Target: a cytoplasmic protein from Pseudonocardia (possibly one domain of it).

Target sequence: MSTDTASARASTDPVVTDPGLYSVVFENERVRVLEYRDVPGDRTCEHDHPDMVIIPLATFRRRLTVGGREVEVEQTQHQARWVDAQTHIGENIGDVPTHALFVELK

Starting binder: QYEFFLGYRFESPEDFRRFFEELEREPGESPLRQMVRLLARALGIPFSEAIRLFEEIVEALFERRQ

Backbone model:
């Protein structure tokens, strides 16, 4: 029961769903910081993000799928942005690797 | 190889410390300073505390690359 709940939450955590793409680089009582790296054509599993600040370390294009709807976004290197909590699938649709830090708020 | 992060080049851990000290003294708005300001607002903490948090993040990232 509690194990099932923990497993369900773990199965939607990006570091569990996509451990080859997301990794934890820093964590304290206020934030968990993930590093995300991929190459053109990579696509994630569906996963959950809490409220966060995204810090792009490259300029890249992605397709995000949220509840079956697709939106294409471009993130500009070093232009940090606030992002409300969401569940999505992400795909690198550009011609350069995606590289970003995700500062998750606890 | 050089480490370019946020448009800034870091060659050693001492560079990290000096760089963050300069952020507190530098007038004007760099991309790094804008980023720290966003973190401060997002977390509801003073700018100086956000600088220290960001320094920890950058240092952790650097340790993974060495």

All structures and binding outcomes here are computed predictions, not measurements.

## Mutant 1: L53I

Is L53I likely to hurt the interaction with the target?

Result: Yes, binding is predicted to weaken, so the starting design remains the parent. Leu53, in the binder's third helix, packs against target Phe26 and Val31. Isoleucine only grazes Val31 and Asn28, perhaps because branching near the backbone shortens its reach.

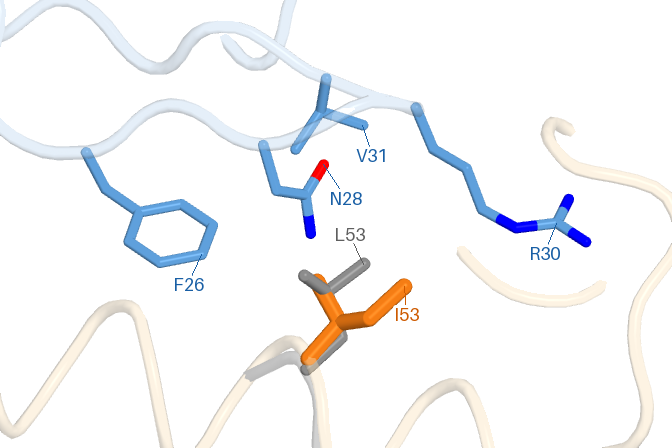
L53I beside target Phe26, Asn28, Arg30 and Val31, with the old side chain gray, the new one orange and the target blue. Each close-up shows one of several predicted models, with close polar atoms joined by dashes; the text counts only contacts that most of the models share.

## Mutant 2: Q34R, M35A, A42G

Would the binder bind better or worse after Q34R, M35A and A42G?

Result: Better, by prediction, and this becomes the parent. All three lie in the second helix. Gln34 has no stable contact, whereas arginine packs against target Ala80 and hydrogen-bonds to its backbone. Ala35 gives up most of methionine's packing on target Ile55, His78 and Ala80, and Gly42 only brushes target Trp82, where alanine rested.

Binder Leu6 and Phe54 now reach target Ile55, and binder Pro31 meets target His78, while binder Leu39 and Leu43 lose some packing. Smaller side chains may let the binder settle differently, but no single substitution can be credited.

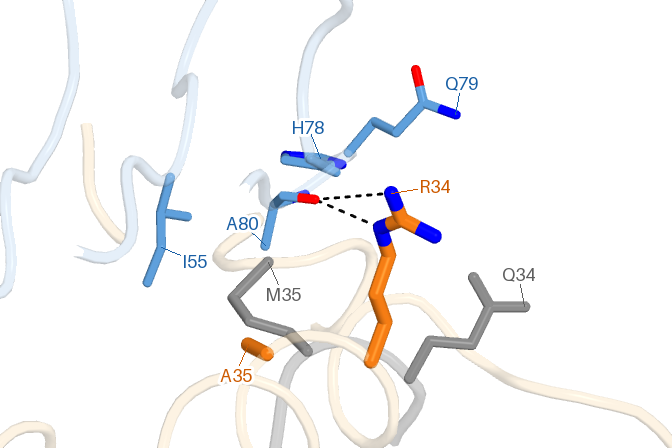
M35A and Q34R beside target Ile55, His78, Gln79 and Ala80.

## Mutant 3: Y2F

In which direction does Y2F push binding?

Result: Nowhere much, in the prediction, and the parent stays. The binder's loop residue Tyr2 only skims target Leu57, and phenylalanine makes no lasting contact, so the hydroxyl seems dispensable.

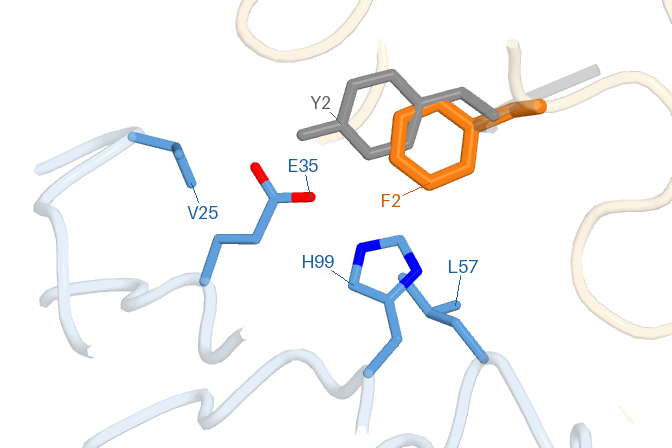
Y2F with target Val25, Glu35, Leu57 and His99.

## Mutant 4: R34K

Would R34K leave the binder binding any differently from the parent?

Result: No, predicted binding is similar, and Arg34 stays. Lysine loses the packing on target Ala80 but keeps the hydrogen bond to its backbone. Either long donor appears to serve.

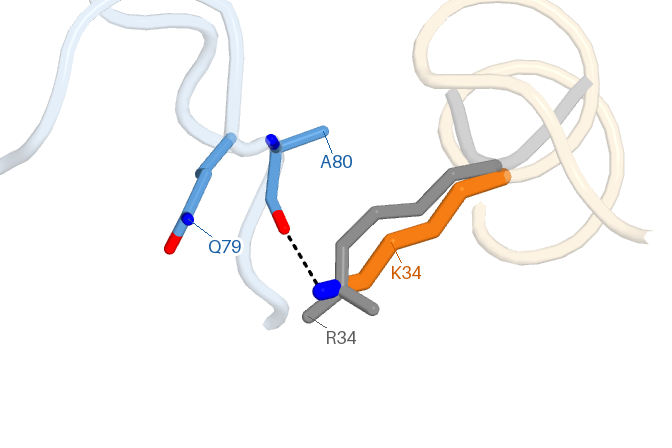
R34K beside target Gln79 and Ala80.

## Mutant 5: I45V

If I45V were the only difference from the parent, would binding remain the same?

Result: Yes, it is expected to, and the parent is kept. Ile45, in a binder loop, just touches target Arg30. The shorter valine loses that contact, which apparently contributes little.

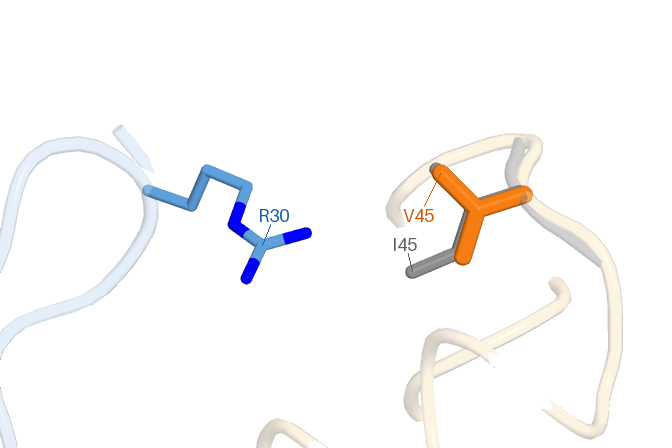
I45V near target Arg30.

## Mutant 6: L39E

How is binding affected by L39E?

Result: Very negatively, by prediction, so it is dropped. Leu39, in the binder's second helix, lightly touches target Val31, Val53, Val103 and Leu105. The mutant cannot be placed reliably on the target. Burying a carboxylate among these nonpolar side chains is probably costly, however light the original contacts.

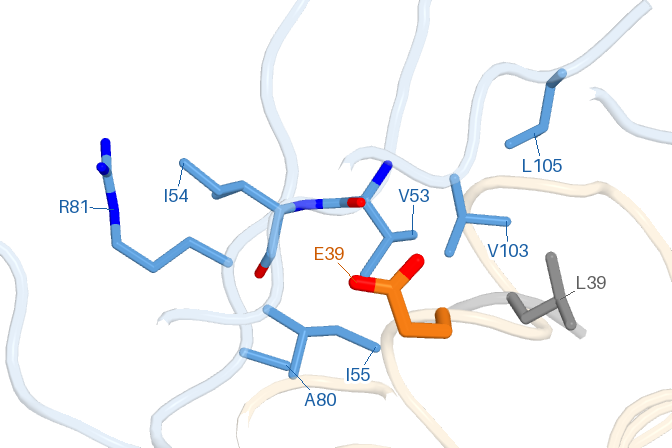
L39E laid onto the parent's pose, with target Val53, Ile54, Ile55, Ala80, Arg81, Val103 and Leu105.

## Mutant 7: L6V, L38R, I57L

Are L6V, L38R and I57L likely to hurt the interaction?

Result: Yes, predicted binding falls sharply, and the parent stands. In the parent, Leu6 packs against target Ile55 and His78, Leu38 against Val53, Ala80 and Arg81, and Ile57 against Phe26 and Val33. The mutant's placement is uncertain. A positive charge near target Arg81 is one suspect, but either reshaped nonpolar side chain could also be responsible.

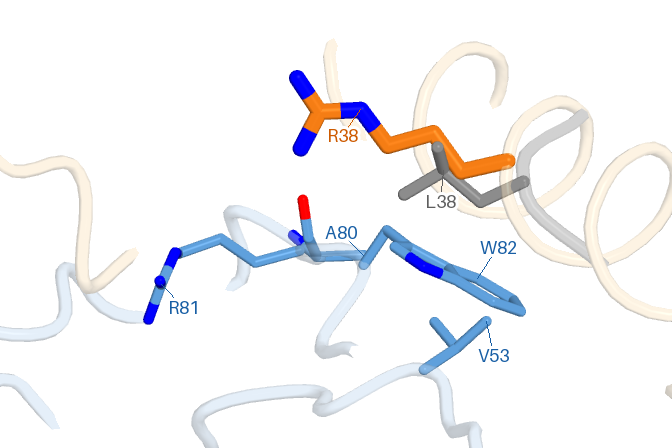
L38R laid onto the parent's pose, with target Val53, Ala80, Arg81 and Trp82.

## Mutant 8: F54Y

Would the binder bind better or worse after F54Y?

Result: Neither, it should be similar, and Phe54 stays. Both rings pack from the third helix against target Ile55. Binder Leu53 shifts from target Val31 to Arg30, and other contacts reshuffle with no apparent net effect.

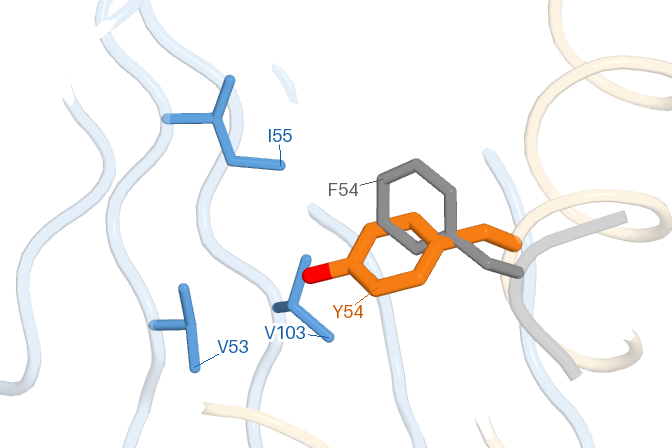
F54Y beside target Val53, Ile55 and Val103.

## Mutant 9: F5M

In which direction does F5M push binding?

Result: Predicted binding stays put, as does the parent. Phe5, on the binder's strand, covers target Leu57 and Leu101. Methionine keeps only Leu101, suggesting that a flexible nonpolar chain suffices.

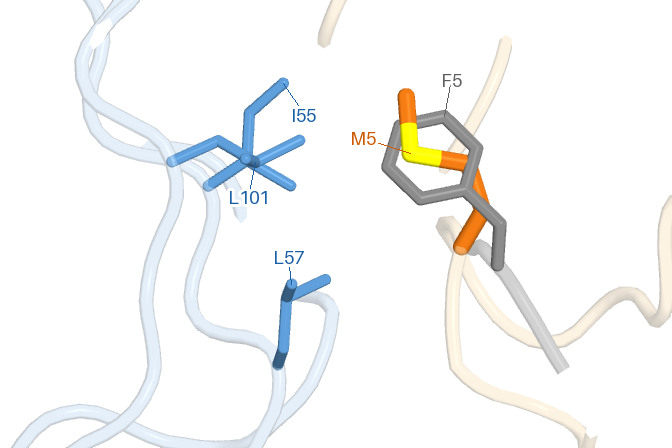
F5M beside target Ile55, Leu57 and Leu101.

## Mutant 10: R34F, L39G, E56N

Would R34F, L39G and E56N leave the binder binding any differently?

Result: Yes, far more weakly in the prediction, so none is kept. No dependable bound arrangement emerges. Phenylalanine cannot make Arg34's side-chain hydrogen bond to target Ala80, glycine removes Leu39's nonpolar bulk and may loosen the helix, and asparagine is shorter than Glu56, which lies against target Phe26. Their effects cannot be separated.

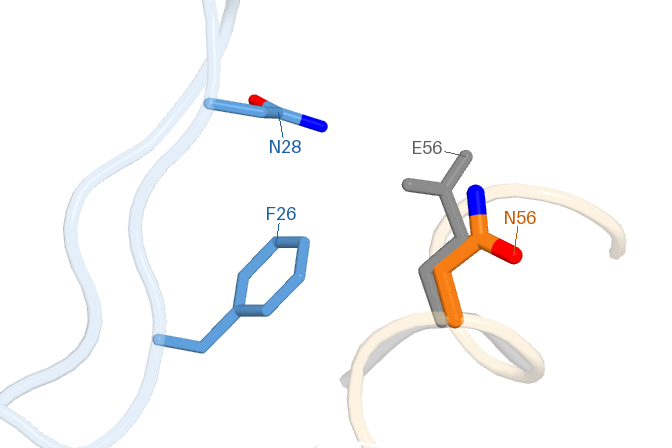
E56N laid onto the parent's pose, with target Phe26 and Asn28.

## Mutant 11: I57G

If I57G were the only difference, would binding remain the same?

Result: No, it is predicted to decrease, and Ile57 stays. Isoleucine packs from the third helix against target Phe26 and Val33, while glycine only grazes Phe26. A new hydrogen bond from binder Glu56 to target Asn28 seems not to make up for the lost packing.

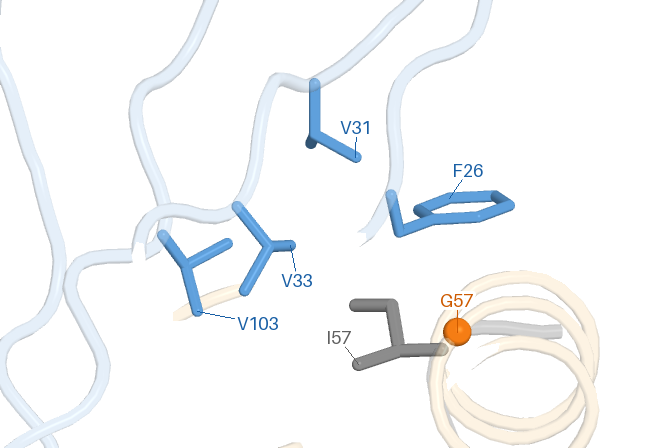
I57G beside target Phe26, Val31, Val33 and Val103.

## Mutant 12: L6R, E56R, I57F

How is binding affected by L6R, E56R and I57F?

Result: Predicted binding drops steeply, and the parent is retained. The mutant has no trustworthy placement. Arg6 brings charge where leucine meets target Ile55, and the other substitutions enlarge two residues resting on target Phe26. Charge or crowding could be responsible.

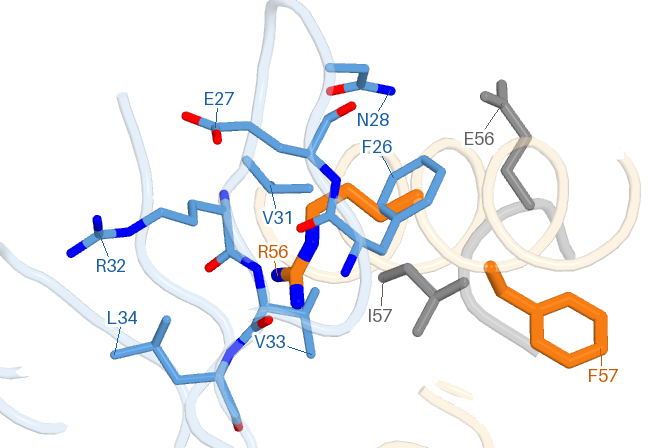
I57F and E56R laid onto the parent's pose, with target Phe26, Glu27, Asn28 and Val31 through Leu34.

## Mutant 13: F20L

Is F20L likely to hurt the interaction?

Result: No, it should actually help, and this becomes the parent. Neither side chain at this first-helix position holds a contact with the target, so contacts do not explain the gain. The binder's own packing may be involved.

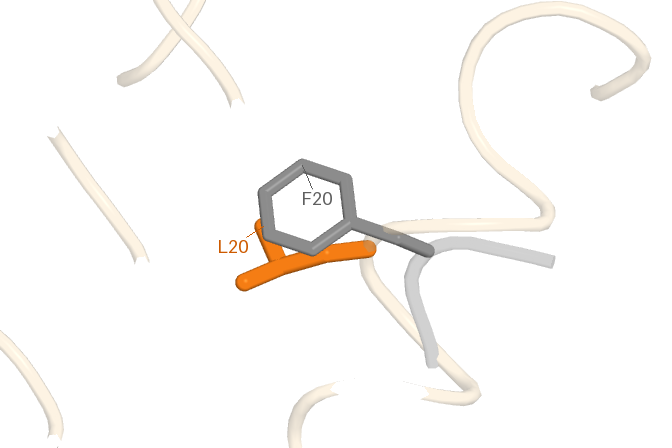
F20L, with no target residue close enough to draw.

## Mutant 14: R64Y

Would the binder bind better or worse after R64Y?

Result: Better, by prediction, making this the new parent. Arg64, late in the third helix, hydrogen-bonds to target Ser23 and the Val24 backbone, packs on Val25 and forms a salt bridge with Glu35. Tyrosine keeps only the Ser23 bond and Val25 packing, and binder Gly7 loses a backbone hydrogen bond to target His78. The gain comes despite these losses, perhaps because a rigid ring covers Val25 better than a flexible, charged chain.

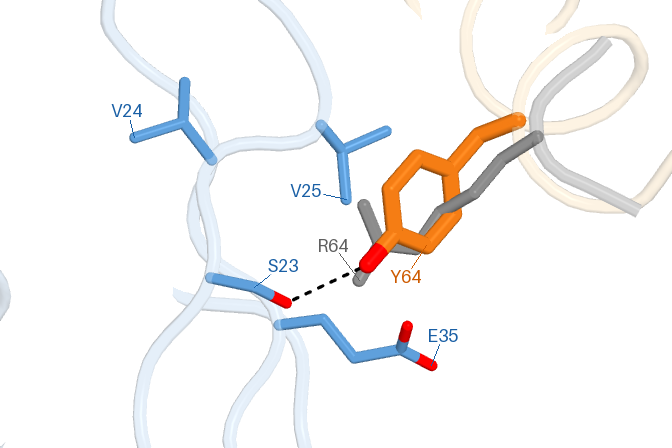
R64Y beside target Ser23, Val24, Val25 and Glu35.

## Mutant 15: G7E, E49V, E56L

In which direction do G7E, E49V and E56L push binding?

Result: Far downward, in the prediction, so the parent stays. The mutant's position on the target is unresolved. Glu7 adds bulk and charge to a loop that skims target His78, Val49 cannot keep glutamate's salt bridge to target Arg30, and Leu56 changes the residue lying on target Phe26. Any of these could matter.

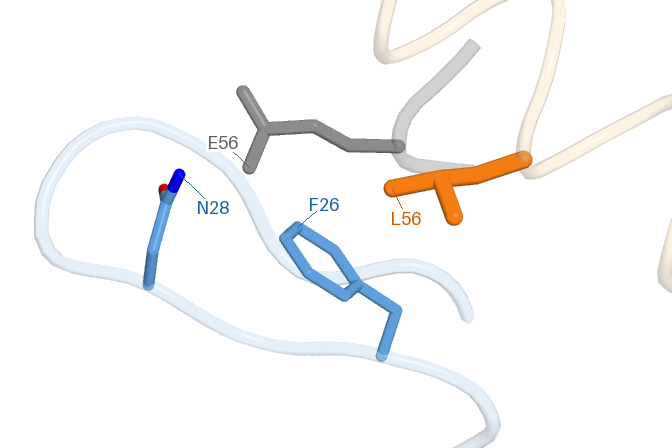
E56L laid onto the parent's pose, with target Phe26 and Asn28.

## Mutant 16: L6N

Would L6N leave the binder binding any differently?

Result: Yes, it is expected to bind much more weakly, and Leu6 stays. Leucine packs against target Ile55 and His78, whereas polar asparagine only brushes His78. Binder Phe5 also leaves target Leu57 and Leu101, with binder Phe4 taking over Leu57. Leu6 appears to anchor this segment.

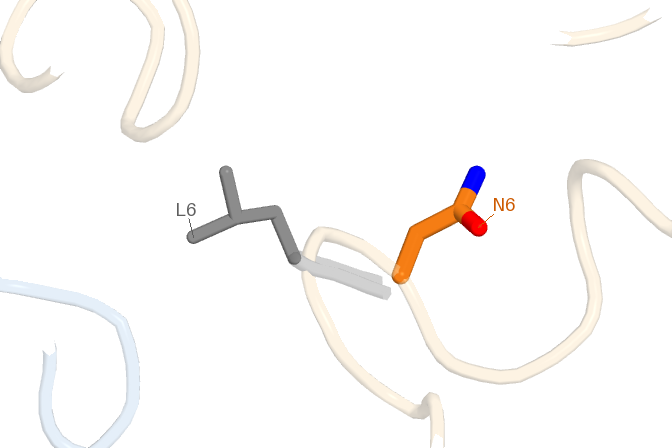
L6N with the parent laid onto the mutant's pose and no target residue close enough to draw.

## Mutant 17: L6R

If L6R were the only difference, would binding remain the same?

Result: No, predicted binding decreases greatly, and the parent is unchanged. Arginine holds no target contact, and binder Phe5 again loses its packing. The segment appears to slip, bringing binder Phe4 to target Ile55 and His78, and binder Tyr2 to target Leu57. This substitution alone could account for the loss in mutant 12.

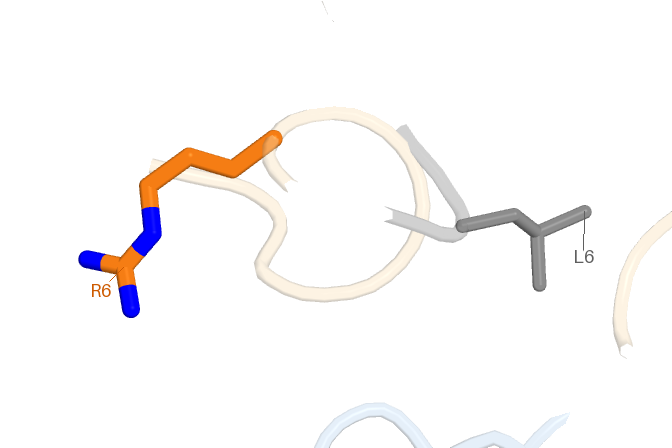
L6R with the parent laid onto the mutant's pose and no target residue close enough to draw.

## Mutant 18: G7T, A35L, E56S

How is binding affected by G7T, A35L and E56S?

Result: Very negatively, by prediction, and none is carried forward. No convincing complex emerges. Threonine may restrict the loop near target His78, and serine has less reach toward target Phe26. Leucine could crowd target Ile55 and Ala80, though the starting design accommodates methionine there. The cause remains open.

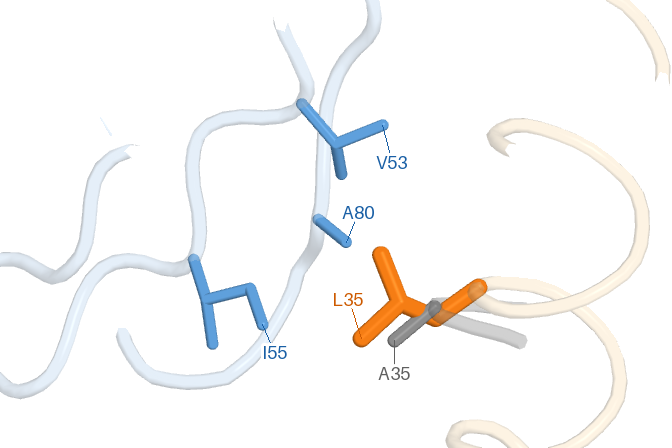
A35L laid onto the parent's pose, with target Val53, Ile55 and Ala80.

## What the target wants

The best design is mutant 14, carrying F20L, Q34R, M35A, A42G and R64Y. It has a confidently modelled interface and is predicted to bind far better than the starting binder.

Final binder: QYEFFLGYRFESPEDFRRFLEELEREPGESPLRRAVRLLARGLGIPFSEAIRLFEEIVEALFEYRQ

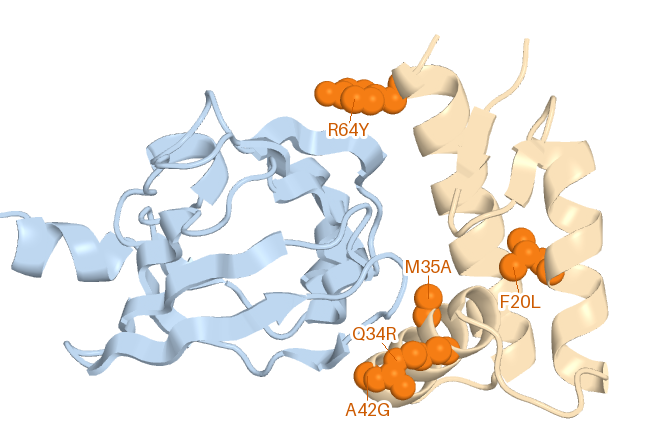
The final complex, with the target pale blue, the binder pale orange and substituted side chains as orange spheres.

The predictions favor nonpolar side chains across the target's strands. Binder Leu6 covers target Ile55 and His78, while binder Leu53 and Ile57 cover target Val31, Phe26 and Val33. Binder Leu38 and Leu61 extend this surface, though neither is tested alone. Position 5 accepts phenylalanine or methionine, and position 54 phenylalanine or tyrosine.

At the edges, they favor arginine or lysine at binder position 34, donating to the target's Ala80 backbone, and tyrosine at 64, against target Ser23 and Val25. Small residues at 35 and 42 are supported only in combination with Arg34, and leucine at 20 helps for unclear reasons.

They disfavor asparagine or arginine at binder position 6, glutamate at 39, isoleucine at 53 and glycine at 57. Every mutant that replaces binder Glu56 is predicted to bind far worse, but each carries other substitutions, so keeping it is only a precaution.